Our starting design is a 114-residue nanobody, and its target is a putative quinol monooxygenase from Streptosporangiales, possibly a single domain of that protein. Every structure and binding outcome here comes from computation, with nothing measured.

Target sequence: MLIVIGTGRPLPERREEFLRAAQAMAEATRGDAGCLSYGFLGSIDDDTVVSLEVWTDRAALDAHLEHPHTRDFLSHAARLTDGTSDLAVYDAHRTDHPAQSADAG

Starting nanobody: QVQLVESGGGLVQAGGSLRLSCAASGSISDFNILGWYRQAPGKQRELVAAIILDRVIIYADSVKGRFTLSRDNAKNTVYLQMNSLKPEDTAVYYCNVSRGRRYWGQGTQVTVSS

Predicted structure:
């Protein structure tokens, strides 16, 4: 299971446009094979927007990255943010379910 | 700690070509985002091109079809091939890589004369 955390800081005058694009991206991505969760969150402390993504495996994430809606969103978001965007990818297991490791295969 | 050294900038006539290079002091295969940004005088810094998660290459609309982003992992180098250059491409170009933390080069000037 992979967790992907993205951060982006929309330009102040483009924030509403970014949020609409992010909402459309999230709706499209939830239909992608192997997407367990996908959403955008606003930071309480500043104007940072965070994506939180959960994927079954790397193959699912890679296929998602090759989708046209993903490519279009990444290009669009780059124009709407201040160039400080980042992504982090984590290998993850849920530790609160002892049988979960049997399902990770 | 990663150091980035840009090269290949200069003065070129409109319609000409330049190739920018960004040599990294460490392996570039470990970075989640590799790219180039530019900033013209009095303007905000904007994305030019980026490789994301070693899978997707994105370009600014203004450079699509003219610029090509590539990498050479063996040389730890990111390249930007700039063809059909226009005066509006005049800017300082910055290499940027990211892995939980962003690293920036010092910038290289590109000037396109008409």

Residues are numbered sequentially along each chain, without an antibody numbering scheme. The nanobody's CDR2 lies against a helical surface running from target Asp62 to Ala78. Its CDR1 and CDR3 meet a loop and strand from target Gly83 to Leu87, and framework residues add contacts. We compare each variant with the parent sequence, the best design so far.

## R55K

R55K, in CDR2, leaves predicted binding about unchanged. The binder's Arg55 rests against target Asp62, Leu65 and Glu66 and forms salt bridges with both acids. Lysine touches the same residues but bridges only to Glu66, while the backbone of binder Leu53 gains a hydrogen bond to target Arg58. Either positive side chain seems to suit this acidic patch, and the parent keeps arginine.

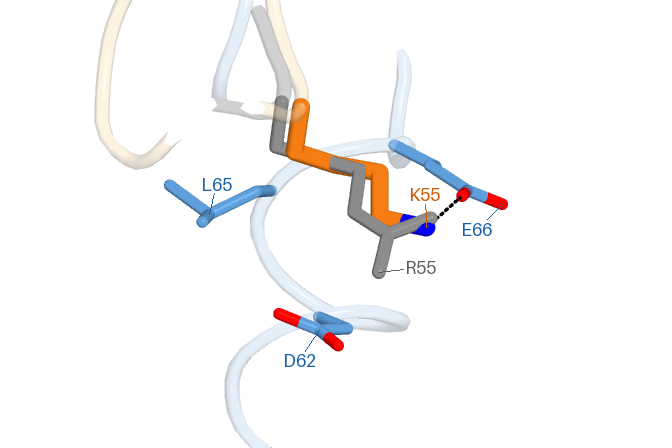
R55K beside target Asp62, Leu65 and Glu66, with the old side chain gray, the new one orange and target residues blue. Here and below, any dashes link polar atoms that lie close in one sampled model; the text counts only contacts that most of the models share.

## N32S

With N32S, in CDR1, computed binding goes up. Asparagine lies against target Leu87 and hydrogen-bonds to its backbone. Serine preserves both interactions and adds a hydrogen bond to Asp86, so its small hydroxyl group probably fits this strand better. Ser32 joins the parent sequence.

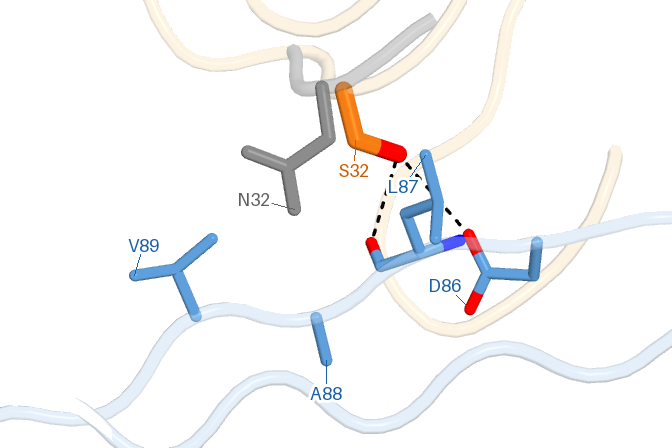
N32S with target Asp86, Leu87, Ala88 and Val89.

## I58T

The CDR2 substitution I58T is predicted to destabilize the complex. Isoleucine covers target Leu74 and Ser75, whereas the smaller, more polar threonine reaches only Ser75. Elsewhere, binder Ser32 and Gly100 lose their hydrogen bonds to Asp86, binder Leu53 leaves Val89, and binder Lys64 approaches the like-charged target Arg79. Losing hydrophobic contact on the helix may shift the whole interface. Ile58 stays.

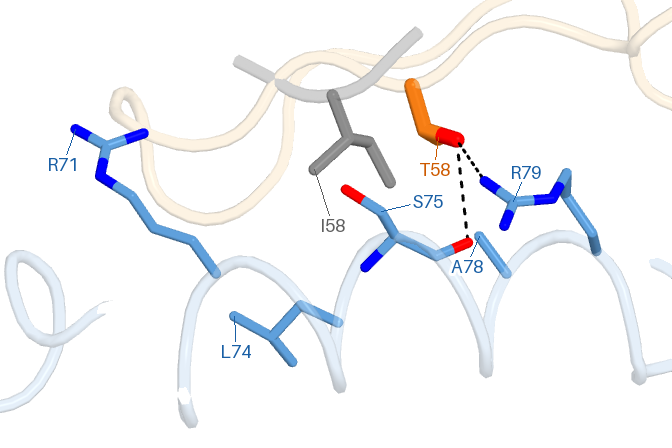
I58T with target Arg71, Leu74, Ser75, Ala78 and Arg79.

## I52Y

Predicted binding is improved by I52Y, also in CDR2. Both side chains contact target Leu74, but the ring may cover it more fully. Binder Ile58 now also reaches Arg71, and binder Ser98 gains a hydrogen bond to the Ser85 backbone, although binder Arg102 loses contact with Ser85. We carry Tyr52 forward.

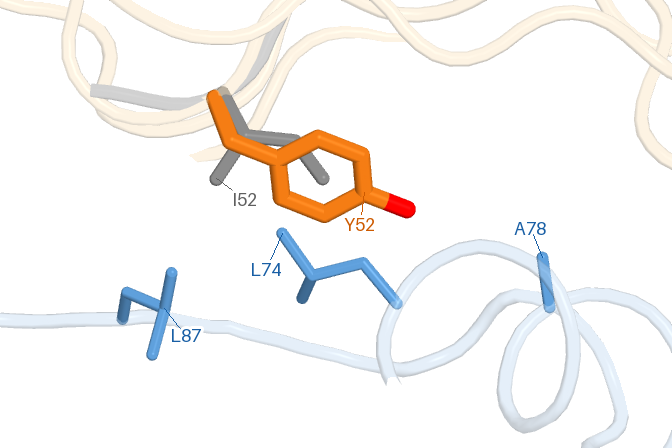
I52Y with target Leu74, Ala78 and Leu87.

## R55F

R55F sends computed binding sharply down. Phenylalanine still touches target Asp62, Leu65 and Glu66, but it cannot form salt bridges. Since lysine is tolerated here, the likely problem is an uncharged ring against acidic side chains. New contacts from binder Ile33 to Leu87 and binder Arg102 to Ser85 do not compensate, and Arg55 remains.

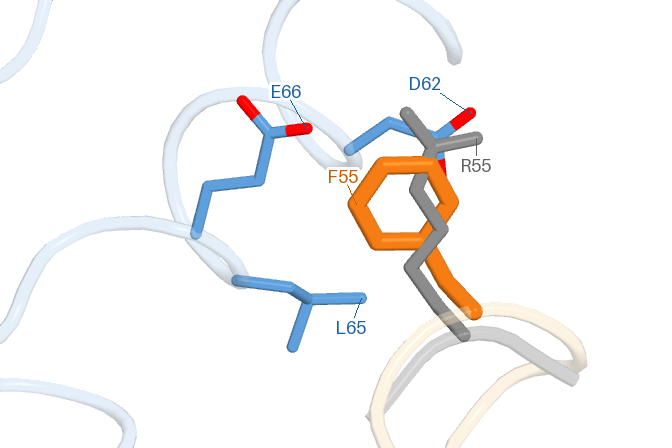
R55F with target Asp62, Leu65 and Glu66.

## N96H

For N96H, in CDR3, predicted binding is reduced. Asparagine has no persistent contact with the target, and histidine only grazes Ser85. Binder Ser98 and Arg102 lose hydrogen bonds to the backbones of Ser85 and Gly83, respectively, though Arg102 finds one to Thr7. The larger ring may disturb how CDR3 sits, so the parent retains Asn96.

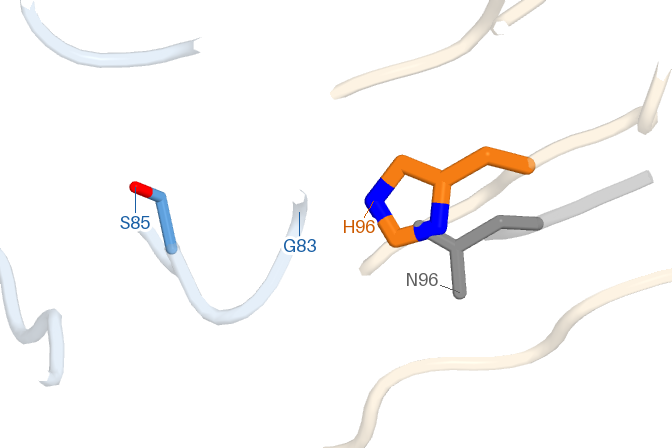
N96H with target Gly83 and Ser85.

## I58Q

Computed binding goes down with I58Q. In the current parent, Ile58 spans target Arg71, Leu74 and Ser75. Glutamine adds a hydrogen bond to the Arg71 backbone and still touches Arg71 and Leu74, but gives up Ser75. That bond apparently cannot replace the fit of a branched hydrocarbon, and we keep isoleucine.

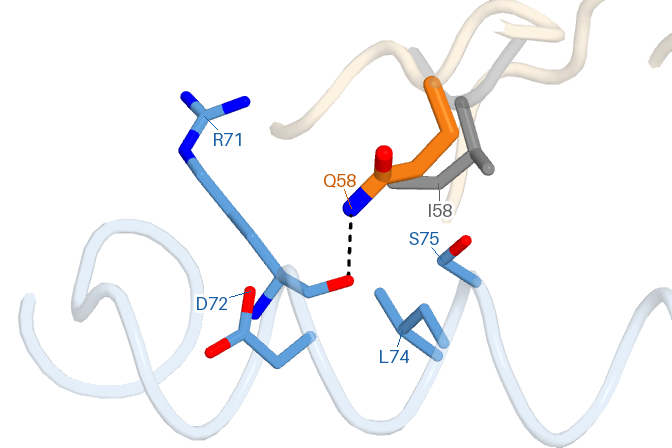
I58Q with target Arg71, Asp72, Leu74 and Ser75.

## L53T

L53T, in CDR2, is predicted to destabilize the complex severely. Leucine nestles among target Leu65, Leu87 and Val89, linking the helical surface to the strand. The threonine variant has no reliable modelled pose, so we cannot describe its contacts. A shorter, polar side chain plausibly leaves this hydrophobic cluster unfilled. Leu53 stays.

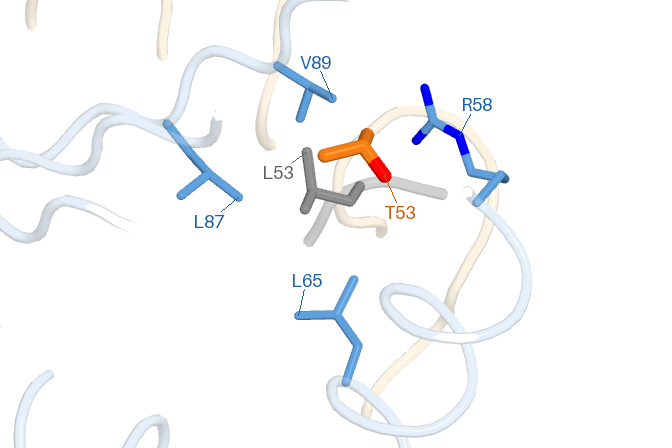
L53T with target Arg58, Leu65, Leu87 and Val89.

## I33W

With I33W, in CDR1, predicted binding is greatly reduced. Isoleucine sits against target Ser85 and Asp86, where the loop enters the strand. With tryptophan, the placement of the nanobody becomes uncertain. The bulky side chain may simply not fit, and the parent is unchanged.

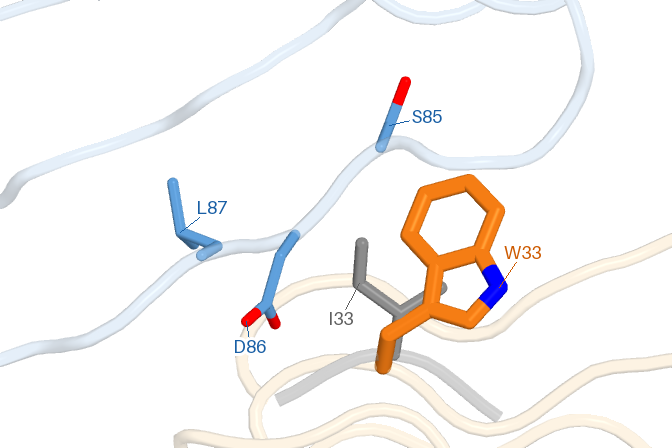
I33W with target Ser85, Asp86 and Leu87.

## I33Y

I33Y lowers computed binding by a large margin. Tyrosine gives up isoleucine's contacts with target Ser85 and Asp86 and finds no lasting partner. Hydrogen bonds from binder Ser32 and Gly100 to Asp86 disappear, as does the one from binder Ser98 to the Ser85 backbone. This suggests that Ile33, which we keep, helps seat the surrounding loops.

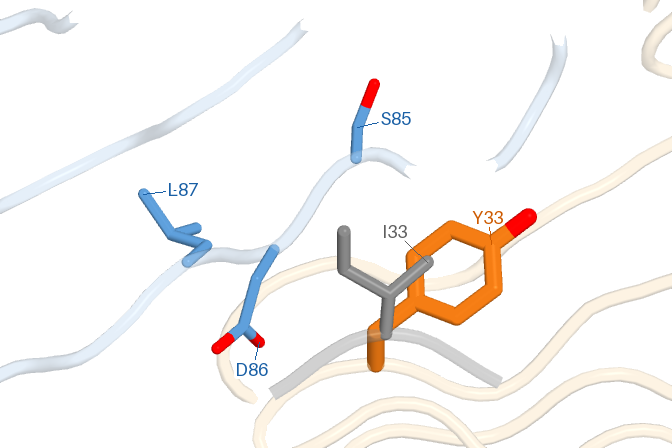
I33Y with target Ser85, Asp86 and Leu87.

## I33M

Computed binding falls steeply with I33M. Methionine makes no consistent target contact, and binder Ser98 and Gly100 again lose their hydrogen bonds to Ser85 and Asp86, although binder Arg102 now touches Ser85. Hydrophobicity alone therefore seems insufficient, and isoleucine's compact, branched shape probably matters. It remains in the parent.

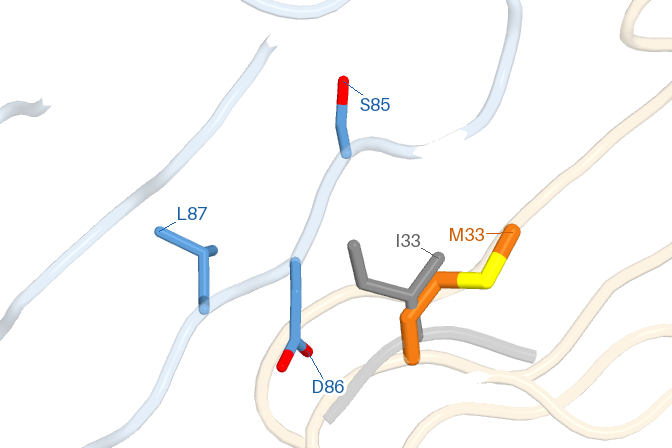
I33M with target Ser85, Asp86 and Leu87.

## R102P

R102P, in CDR3, is predicted to stabilize the complex. Arginine contacts target Gly83 and Thr84 and hydrogen-bonds to the Gly83 backbone. Proline keeps only the Thr84 contact, while binder Trp104 settles against Gly83. The contacts alone do not clearly explain the gain, though proline may stiffen the loop or make room for tryptophan. Pro102 enters the parent sequence.

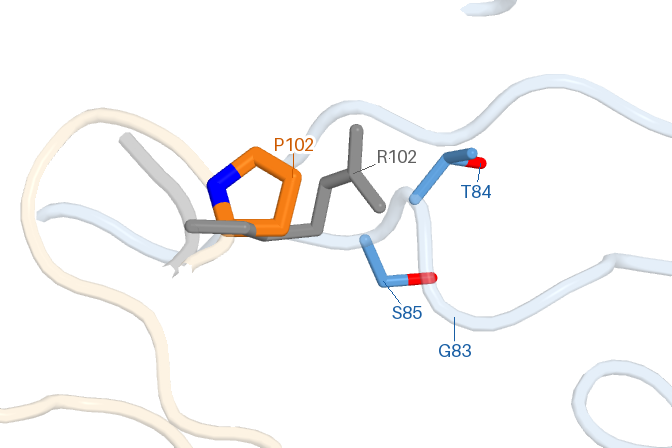
R102P with target Gly83, Thr84 and Ser85.

## I58E

I58E reduces predicted binding. Glutamate touches target Arg71 and forms a salt bridge with it, but abandons isoleucine's contacts with Leu74 and Ser75. Like threonine and glutamine, it covers less of the helix, and charge pairing does not appear to repay that loss. Ile58 is retained.

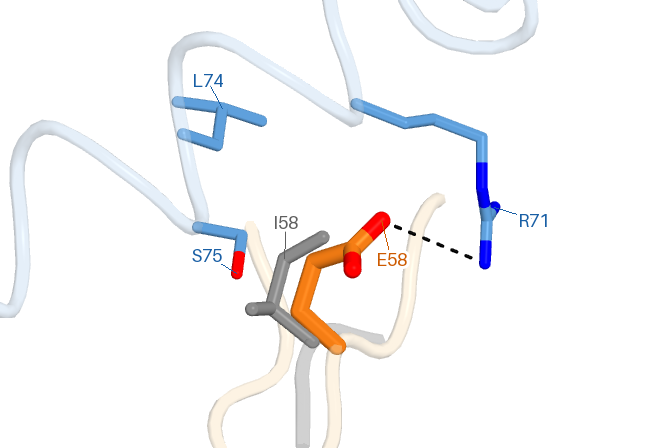
I58E with target Arg71, Leu74 and Ser75.

## I33K

With I33K, computed binding goes down. Lysine replaces isoleucine's close fit against target Ser85 and Asp86 with a hydrogen bond to Ser85, and forms no salt bridge to Asp86. That hydrogen bond may be why the penalty is milder than for tryptophan, tyrosine or methionine. The parent keeps Ile33.

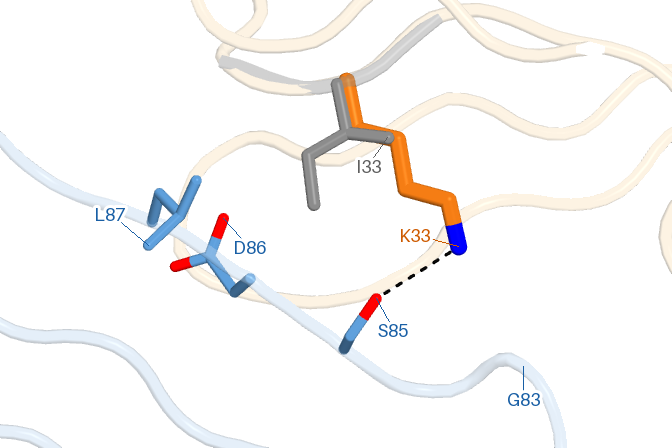
I33K with target Gly83, Ser85, Asp86 and Leu87.

## Y52I

Y52I, which restores the starting residue, is predicted to destabilize the complex. Isoleucine still touches target Leu74, but binder Ile58 loses its contact with Ser75. This agrees with the earlier forward substitution and suggests that the ring helps position its neighbor on the helix. Tyr52 stays.

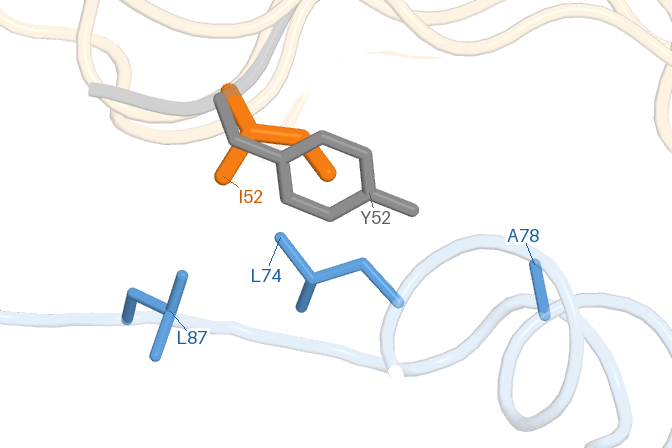
Y52I with target Leu74, Ala78 and Leu87.

## Y52E

Predicted binding is much reduced by Y52E. Glutamate leaves target Leu74, which both tyrosine and isoleucine contact, and lies against Leu87. Placing a carboxylate among leucines, without a charged partner, is probably costly. We keep tyrosine.

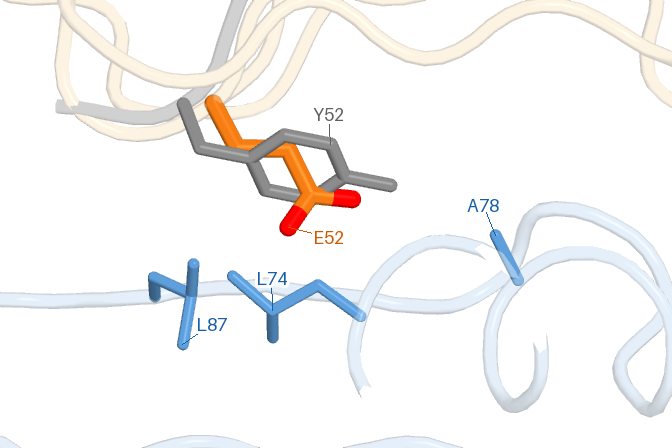
Y52E with target Leu74, Ala78 and Leu87.

## The resulting design

The best design overall is N32S+I52Y+R102P. Its predicted binding is greatly improved over the start, and its interface is modelled with confidence.

Final sequence: QVQLVESGGGLVQAGGSLRLSCAASGSISDFSILGWYRQAPGKQRELVAAIYLDRVIIYADSVKGRFTLSRDNAKNTVYLQMNSLKPEDTAVYYCNVSRGRPYWGQGTQVTVSS

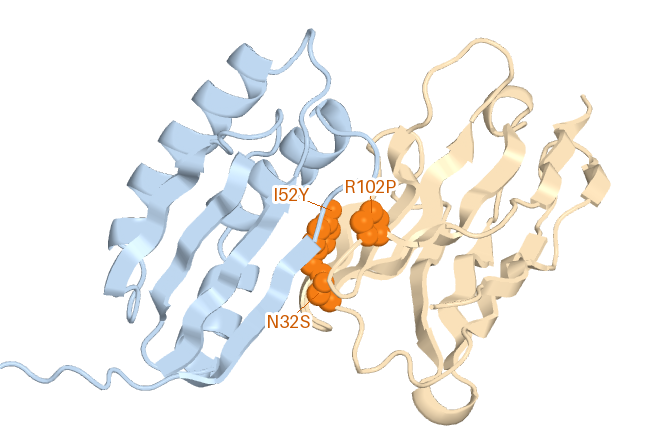
The whole final complex, with the target pale blue, the binder pale orange and side chains that differ from the start as orange spheres.

## What this target wants

On the helical surface, the predictions favor a hydrophobic CDR2 with a charged edge. That means leucine at binder position 53 among target Leu65, Leu87 and Val89, tyrosine at 52 against Leu74, and isoleucine at 58 across Arg71, Leu74 and Ser75. Position 55 needs a positive side chain, arginine or lysine, facing Asp62 and Glu66.

Along the loop and strand, they favor compact residues: Ser32 bonding to target Asp86 and the Leu87 backbone, Ile33 against Ser85 and Asp86, and Pro102 against Thr84. Binder Ser98 and Gly100 supply further hydrogen bonds. In the final model, framework Tyr37 and Trp104 meet target Gly83, and framework Arg45 pairs with Asp82, though these positions are not varied here.

The predictions argue against glutamate at 52, threonine at 53, polar replacements at 58, phenylalanine at 55, histidine at 96, and long or aromatic side chains at 33. At 33 and 58, a new hydrogen bond or salt bridge is not predicted to make up for a lost close fit.